User: What surface does this minibinder cover on its target, an acyl carrier protein from Chitinophaga?

Target sequence: MGPWLYTCAQCGAQNHFEVSAMLLPEIHCRACGFVKTNPPEVRERVGKALEEHKWYAGFLELILAVEEELGISFEDADFPQPFVIWRRLLEVTLQRAGTVVAEKQAMGILSHCAGITEMDIRQRLDEPVHV

Starting binder: VRSLEVLLLNILLRVYRILRRRNGSSYRFSEETREEAIVVASYLLAQGTDSDEIVEEIVDIIEQ

Co-folded model of the target and the binder:
């Protein structure tokens, strides 16, 4: 991933920093020396976010695969909480696909993208999507 | 209004959609890229940056 472009609050100079600079206590503008402080609570939130992202990474990849296979886009409201159940995922998939896709086809796409059988999905409809 | 995890999920989905549109449907985040995107997103959220601007910033960083 390329450098982060930081625009200095004091002089307006554009600075190219490594993303890791966001974790430092202070960032110094190369043009004027202005010091941007990164408070400990900000650095702690970033660390927590890194630790917690693992529980939704598989779900993220599944959602993206389904969007690609069906040519649809899910909306933010489709996932109001981190762990949707398979029934919900099937429902929103059908809703976004409209009348073009039958339930059998949608189930087949979910099975393909998740790498589990349709029977497995039907047995876990009321269980959270874990991939 | 929602948890940080939901906000990050939505930001990453939007970033990924843009990158797939530009680079083809086979585009995938590496684990490293996803982790760096989370660093950027969570940092900028803490600075009060609007989600639309965060999405654009992450795309710009990745495409550099």
């Amino acid at each position: 991933m390329g450098p982060w472009l930081y625009t200095c609050a004091q002089c307006g100079a554009q600075n190219h920093f490594e993303v890791s600079a966001m974790l430092l206590p202070e960032i110094h503008c190369r043009a004027c020396g202005f010091v941007k402080t990164n408070p400990p609570e900000v650095r702690e939130r970033v660390g927590k976010a890194l630790e917690e992202h693992k529980w939704y990474a598989g779900f993220l990849e599944l959602i993206l695969a389904v969007e690609e296979e069906l040519g649809i886009s899910f909306e933010d409201a489709d996932f109001p909480q981190p762990f949707v159940i398979w029934r919900r995922l099937l429902e929103v998939t059908l809703q976004r696909a409209g009348t073009v896709v039958a339930e059998k086809q949608a189930m087949g796409i979910l099975s393909h993208c998740a790498g589990i059988t349709e029977m497995d999905i039907r047995q876990r409809l009321d269980e959270p999507v874990h991939v | 209004v929602r948890s940080l995890e939901v906000l990050l999920l939505n930001i990453l989905l939007r970033v990924y959609r843009i990158l797939r549109r530009r680079n083809g449907s086979s585009y995938r985040f590496s684990e490293e890229t996803r982790e760096e995107a989370i660093v950027v997103a969570s940092y900028l959220l803490a600075q009060g940056t609007d989600s639309d601007e965060i999405v654009e910033e992450i795309v710009d960083i990745i495409e550099q």

Reply: Its three helices cover a largely helical surface, where hydrophobic side chains lie beside acidic ones, and reach the target's N-terminus. The structures and effects on binding discussed here all come from a model's predictions, with no assay behind them. Each round mutates the binder's best version so far, called the parent.

User: What does E5R/L8T/S25A/E35H do?

Reply: Binder Glu5 sits near the like charge of target Glu52, and binder Leu8 grazes the surface. Binder Ser25 hydrogen-bonds to target Glu68, while binder Glu35 rests on target Leu50 and His53. The set is predicted to be tolerated, and the parent stays. The new Arg5 forms a salt bridge with target Glu52, Thr8 meets target Tyr56, and His35 keeps the old contacts, but Ala25 loses the hydrogen bond. Gains and losses may cancel.

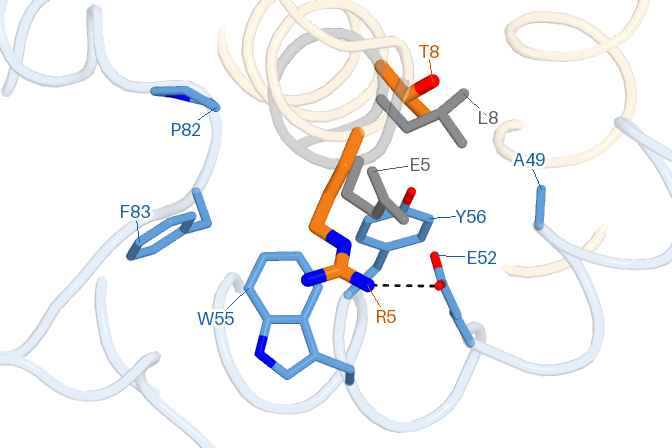
E5R/L8T near target Glu52, Trp55 and Tyr56, with old side chains gray, new ones orange and target residues blue. In every panel, a dashed line is a polar contact in that particular model; the discussion ignores those that don't recur across predictions.

User: How about L9G/N10Y/Y43E/I61D?

Reply: Binder Leu9 touches target Phe59 and Leu60, and binder Asn10 meets target Asp76. Binder Tyr43 nestles among target Trp4, Met22 and Val42 and hydrogen-bonds to Asn38, while binder Ile61 covers the target's N-terminus. The combination is predicted to be severely damaging. No reliable binding arrangement emerges, plausibly because glycine and acidic side chains replace so much hydrophobic surface.

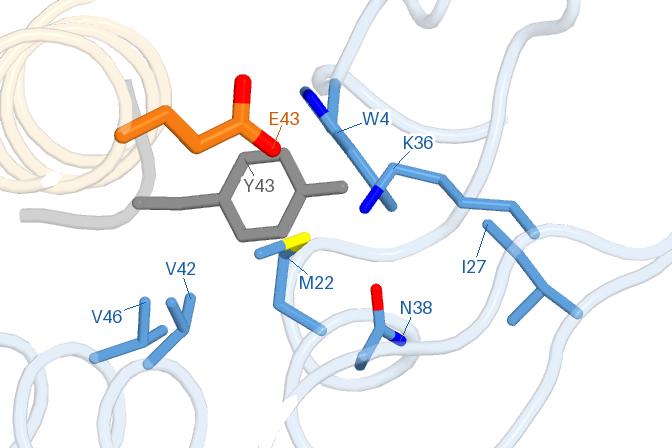
Y43E beside target Trp4, Met22, Asn38 and Val42.

User: And R20Y/V39W?

Reply: Binder Arg20 pairs with target Glu68 and hydrogen-bonds to the Leu64 backbone. In the binder's second helix, Val39 is surrounded by target Val19, Met22, Leu23, Val46 and Leu50. This variant is expected to be a far weaker binder, and its placement is uncertain. Tryptophan may be too large for that hollow, though its effect is not isolated.

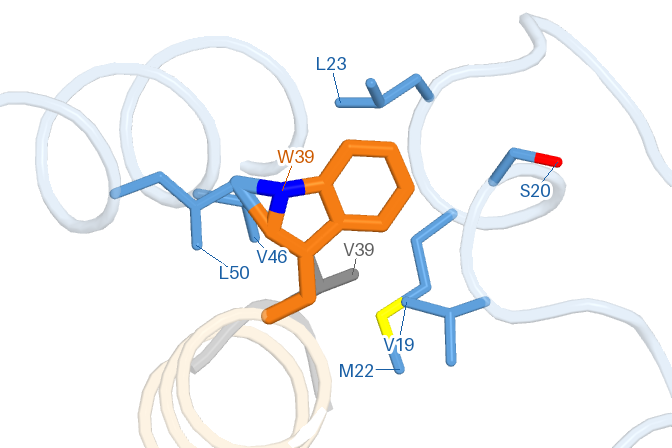
V39W among target Val19, Met22, Val46 and Leu50.

User: What happens with A46S/E57R/I58M/I62Y?

Reply: Binder Ala46 contacts target Val42. In the binder's third helix, Ile62 touches target Met1, while Glu57 and Ile58 only skim the target's N-terminal stretch. These mutations are predicted to be damaging. The new Ser46 and Arg57 scarcely reach the target, and Met58 and Tyr62 make no lasting contact, so reduced nonpolar packing may be the cost.

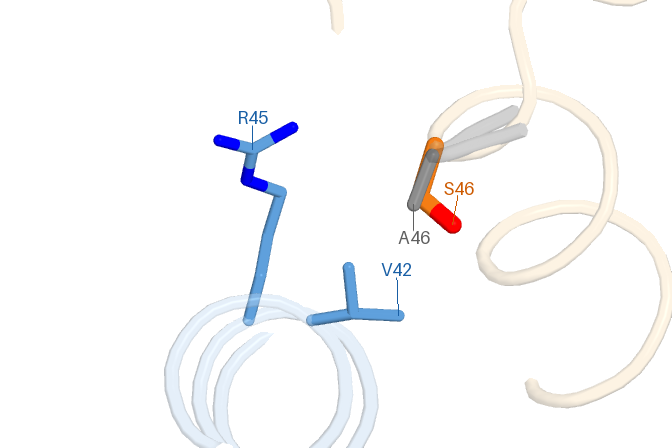
A46S next to target Val42 and Arg45.

User: What about E5G/L12F/V40I/E57N?

Reply: Binder Leu12 lies on target Leu60, and binder Val40 on target Val19 and Met22. The two glutamates sit near target Glu52 and Trp4, respectively. The result is expected to be a weaker binder. The new Phe12 and Ile40 keep their partners, with Ile40 adding target Pro3, but Gly5 and Asn57 make little or no contact. Glycine may loosen the first helix, or the added bulk may shift the fit.

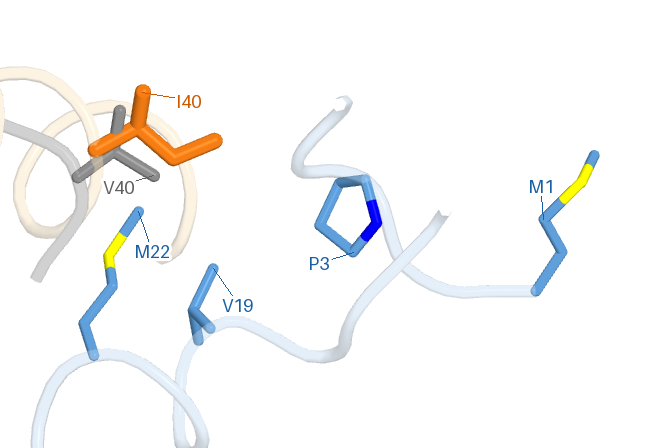
V40I with target Pro3, Val19 and Met22.

User: How does R17L/R28K fare?

Reply: Binder Arg17 forms a salt bridge with target Glu67 and a hydrogen bond to the Phe74 backbone. From a binder loop, Arg28 pairs with target Glu68. Replacing both is predicted to be damaging. The new Leu17 lies against the target loop around Phe74, while Lys28 has no stable partner. Nonpolar contact apparently fails to make up for the lost charge pairs.

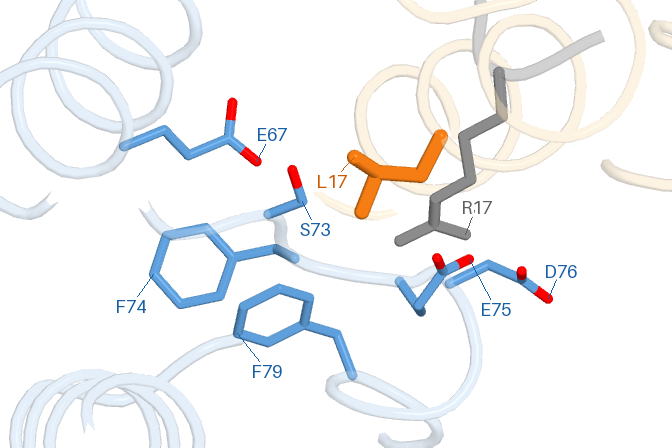
R17L near target Glu67, Phe74, Asp76 and Phe79.

User: And R20Q/Q64Y?

Reply: Binder Arg20 holds target Leu64 and Glu68, and the binder's terminal Gln64 touches target Pro3. The pair is predicted to be tolerated, leaving the parent in place. The new Gln20 disengages, while Tyr64 covers target Gly2 and Pro3. Either the arginine's bonds matter little or the aromatic ring compensates.

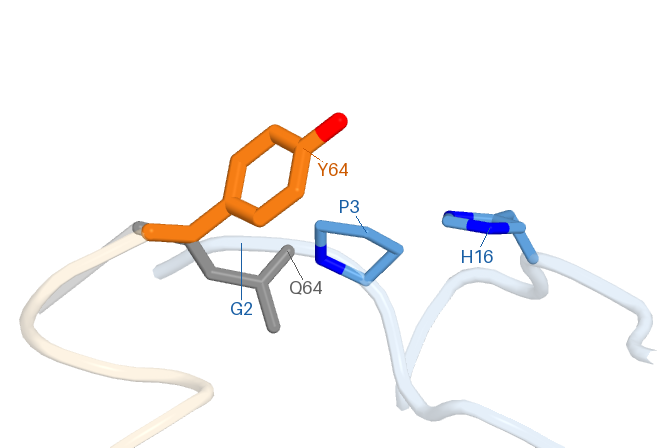
Q64Y beside target Gly2 and Pro3.

User: What comes of R20K/E35A/A46L/Q47Y?

Reply: Besides Arg20, with its bridge to target Glu68, this changes the binder's second helix, where Glu35 meets target Leu50 and His53, Ala46 meets target Val42, and Gln47 hydrogen-bonds to target Lys36. The set is predicted to be advantageous and becomes the parent. The new Leu46 reaches target Val42 and Arg45, and Tyr47 hydrogen-bonds to target Lys36 and Asn38 while leaning on Val42. Binder Lys20 and Ala35 touch less than their predecessors, so better coverage around target Val42 is a plausible cause, though no mutation is isolated.

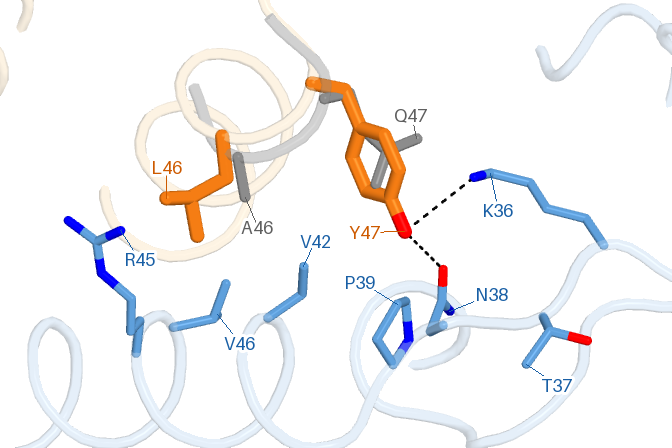
A46L/Q47Y with target Lys36, Asn38, Val42 and Arg45.

User: What does E5D/L13M/Y43E/I61W do to that parent?

Reply: Binder Glu5 now contacts target Tyr56 and Pro82, and binder Leu13 sits among target Leu60, Ile63, Leu64 and Phe79. Binder Tyr43 and Ile61 both adjoin target Trp4. The variant is expected to be a much weaker binder, with no dependable docking geometry. A charge in the tyrosine's largely nonpolar site is one suspect, and crowding by the new tryptophan is another.

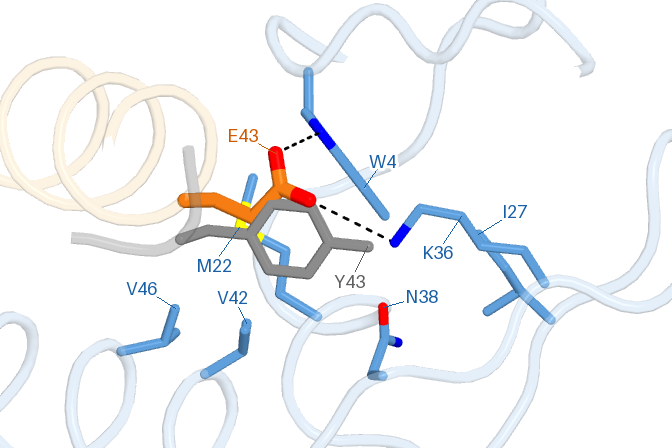
Y43E among target Trp4, Met22, Val42 and Val46.

User: How about L13W/Y47L?

Reply: Binder Leu13 occupies that patch around target Ile63, and binder Tyr47 bonds to target Lys36 and Asn38. This pair is predicted to be damaging. The new Trp13 stays on the patch but misses target Leu64, and Leu47 loses steady contact. Leucine has neither tyrosine's reach nor its hydroxyl, which may account for part of the decline.

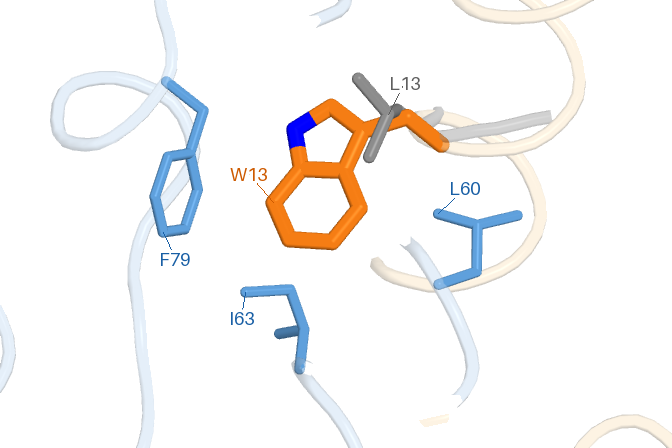
L13W against target Leu60, Ile63 and Phe79, with the old binder laid onto the new pose.

User: And L4R/L9S/E57D/I61P?

Reply: Binder Leu4 and Glu57 are peripheral, whereas binder Leu9 contacts target Phe59, and binder Ile61 contacts target Pro3, Trp4 and Val19. The changes are predicted to be highly damaging, and the binder cannot be placed with confidence. Serine probably sacrifices hydrophobic packing, and proline may distort the third helix.

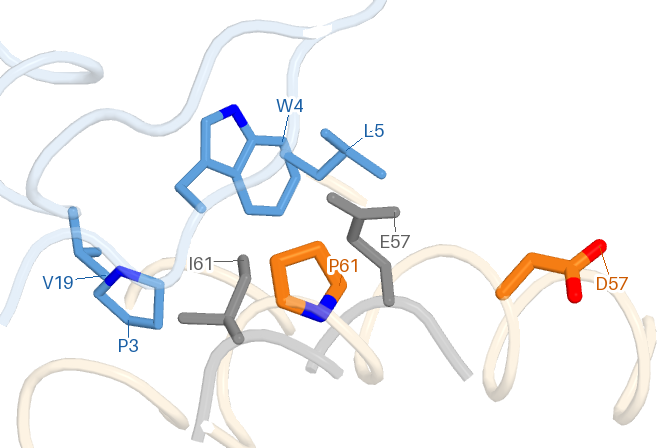
E57D/I61P near target Pro3, Trp4, Leu5 and Val19.

User: What about L8K/Y43F/I61V/Q64D?

Reply: Binder Leu8 brushes target Ala49 and Tyr56, and binder Tyr43 bonds to target Asn38. Binder Ile61 and Gln64 both touch target Pro3, the glutamine also bonding to its backbone. A far weaker binder is expected. There is no trustworthy complex to inspect, but losing the tyrosine hydroxyl, trimming the isoleucine and adding charges could all contribute.

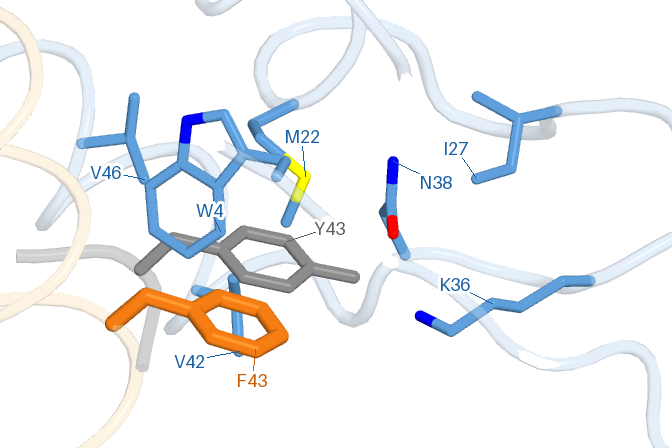
Y43F beside target Trp4, Met22 and Asn38.

User: What happens with L8I/I38T?

Reply: Binder Leu8 has only those glancing contacts, while Ile38, in the binder's second helix, rests on target Ala49 and His53. The pair is predicted to be advantageous and is carried forward. The new Thr38 keeps the same partners and Ile8 remains marginal. Elsewhere, binder Leu9 regains target Leu60, and binder Arg34 hydrogen-bonds to target His53. The smaller threonine might let the helices settle, but the mutated residues' own contacts do not explain the gain.

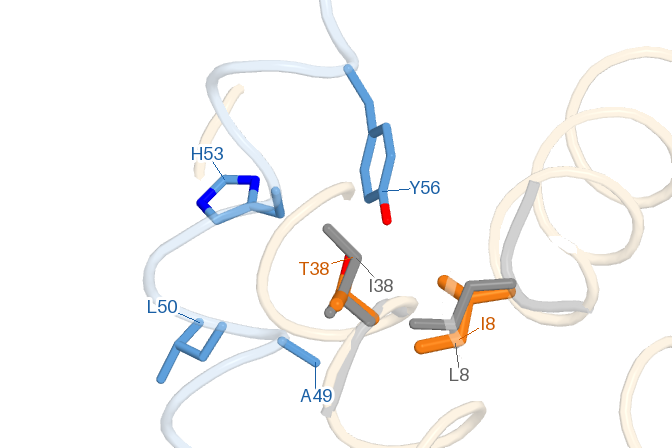
L8I/I38T with target Ala49, His53 and Tyr56.

User: And L12I/I61T?

Reply: Binder Leu12 touches target Leu60, and binder Ile61 touches target Pro3 and Val19. This version is expected to be a weaker binder. The new Ile12 keeps its partner, while Thr61 meets target Pro3 and Trp4 but leaves Val19. A smaller, polar side chain probably suits this nonpolar site less well.

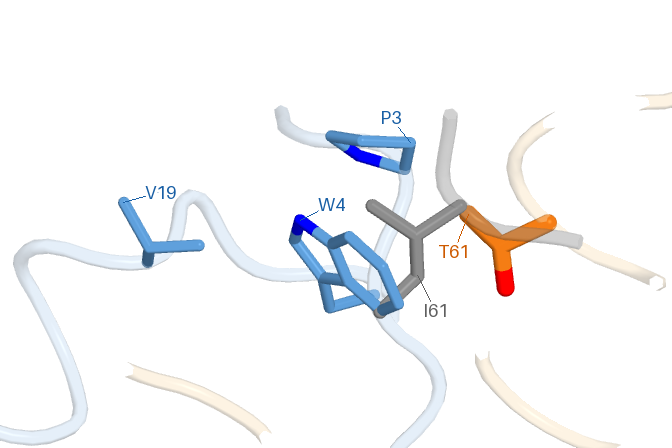
I61T near target Pro3, Trp4 and Val19.

User: What does Y16R do alone?

Reply: In the binder's first helix, Tyr16 lies against target Glu61 and Leu64, hydrogen-bonding to the glutamate. The mutation is predicted to be damaging. Arginine retains only target Leu64 and forms no salt bridge despite the nearby acids. The ring's shape and hydroxyl seem more useful here than positive charge.

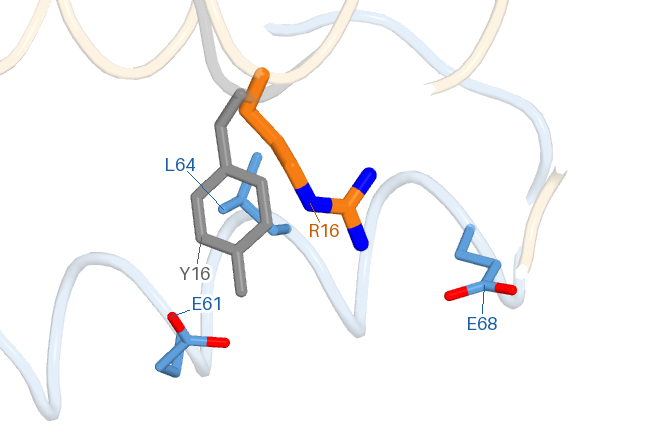
Y16R beside target Glu61, Leu64 and Glu68.

User: How does Y16V/R28K/Y43M/Y47V fare?

Reply: Binder Tyr16 and Arg28 both engage target Glu61, while binder Tyr43 and Tyr47 both touch target Lys36 and bond to Asn38. The set is predicted to be severely damaging. The new Val16 and Met43 keep some nonpolar contact, but Lys28 and Val47 have no persistent partners. Losing the polar bonds together with the aromatic surface is the likely reason.

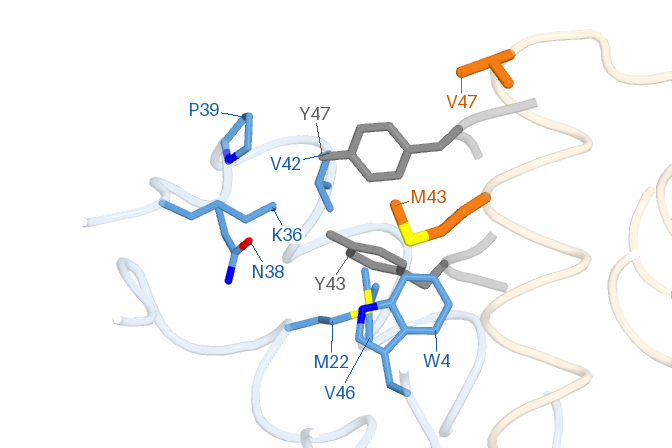
Y43M/Y47V with target Trp4, Met22, Lys36 and Asn38.

User: And R34A?

Reply: In the binder's second helix, Arg34 hydrogen-bonds to target His53 and touches Ala57. The mutation is predicted to be advantageous and gives a new parent. Alanine hardly reaches either residue, but binder Leu9 gains target Trp55 and Tyr56, and binder Leu12 moves from target Leu60 to Tyr56. Removing the long side chain may let the first helix seat better against those rings.

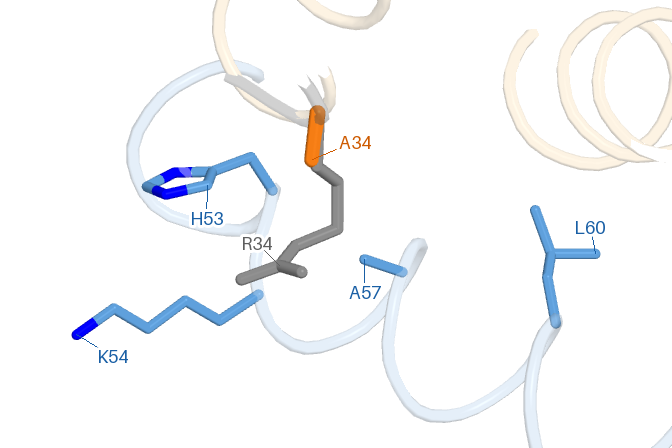
R34A near target His53 and Ala57.

User: Which design is best overall?

Reply: It carries L8I/R20K/R34A/E35A/I38T/A46L/Q47Y and is expected to be a far stronger binder than the start, with a confidently modelled interface.

Final binder: VRSLEVLILNILLRVYRILKRRNGSSYRFSEETAAEATVVASYLLLYGTDSDEIVEEIVDIIEQ

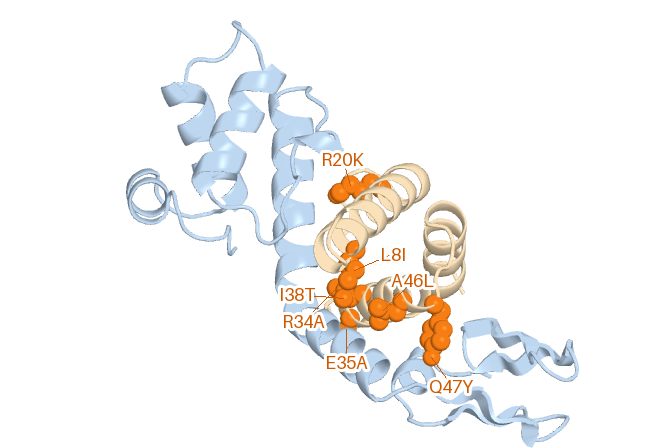
The final complex, with the target pale blue, the binder pale orange and side chains that differ from the start as orange spheres.

User: What does this target want from a binder?

Reply: On the binder's first helix, the predictions favor leucines at 9 and 13 against the hydrophobic surface around target Leu60, with tyrosine at 16. Binder Arg17 and Arg28 supply positive partners for target Glu67 and Glu61.

On the second helix, they favor a compact valine at 39, leucine at 46 over target Val42, and tyrosines at 43 and 47 that combine packing with hydrogen bonds to target Asn38. Near target His53, alanine is preferred to arginine at binder position 34, and small residues may also suit 35 and 38. On the third helix, binder Ile61 provides nonpolar cover for target Pro3, Trp4 and Val19.

The predictions disfavor arginine at binder position 16, along with combinations that shrink 9, enlarge 39, remove the interface tyrosines, or put a polar residue or proline at 61. Most mutations come in groups, so the single-position lessons are firmest at 16 and 34.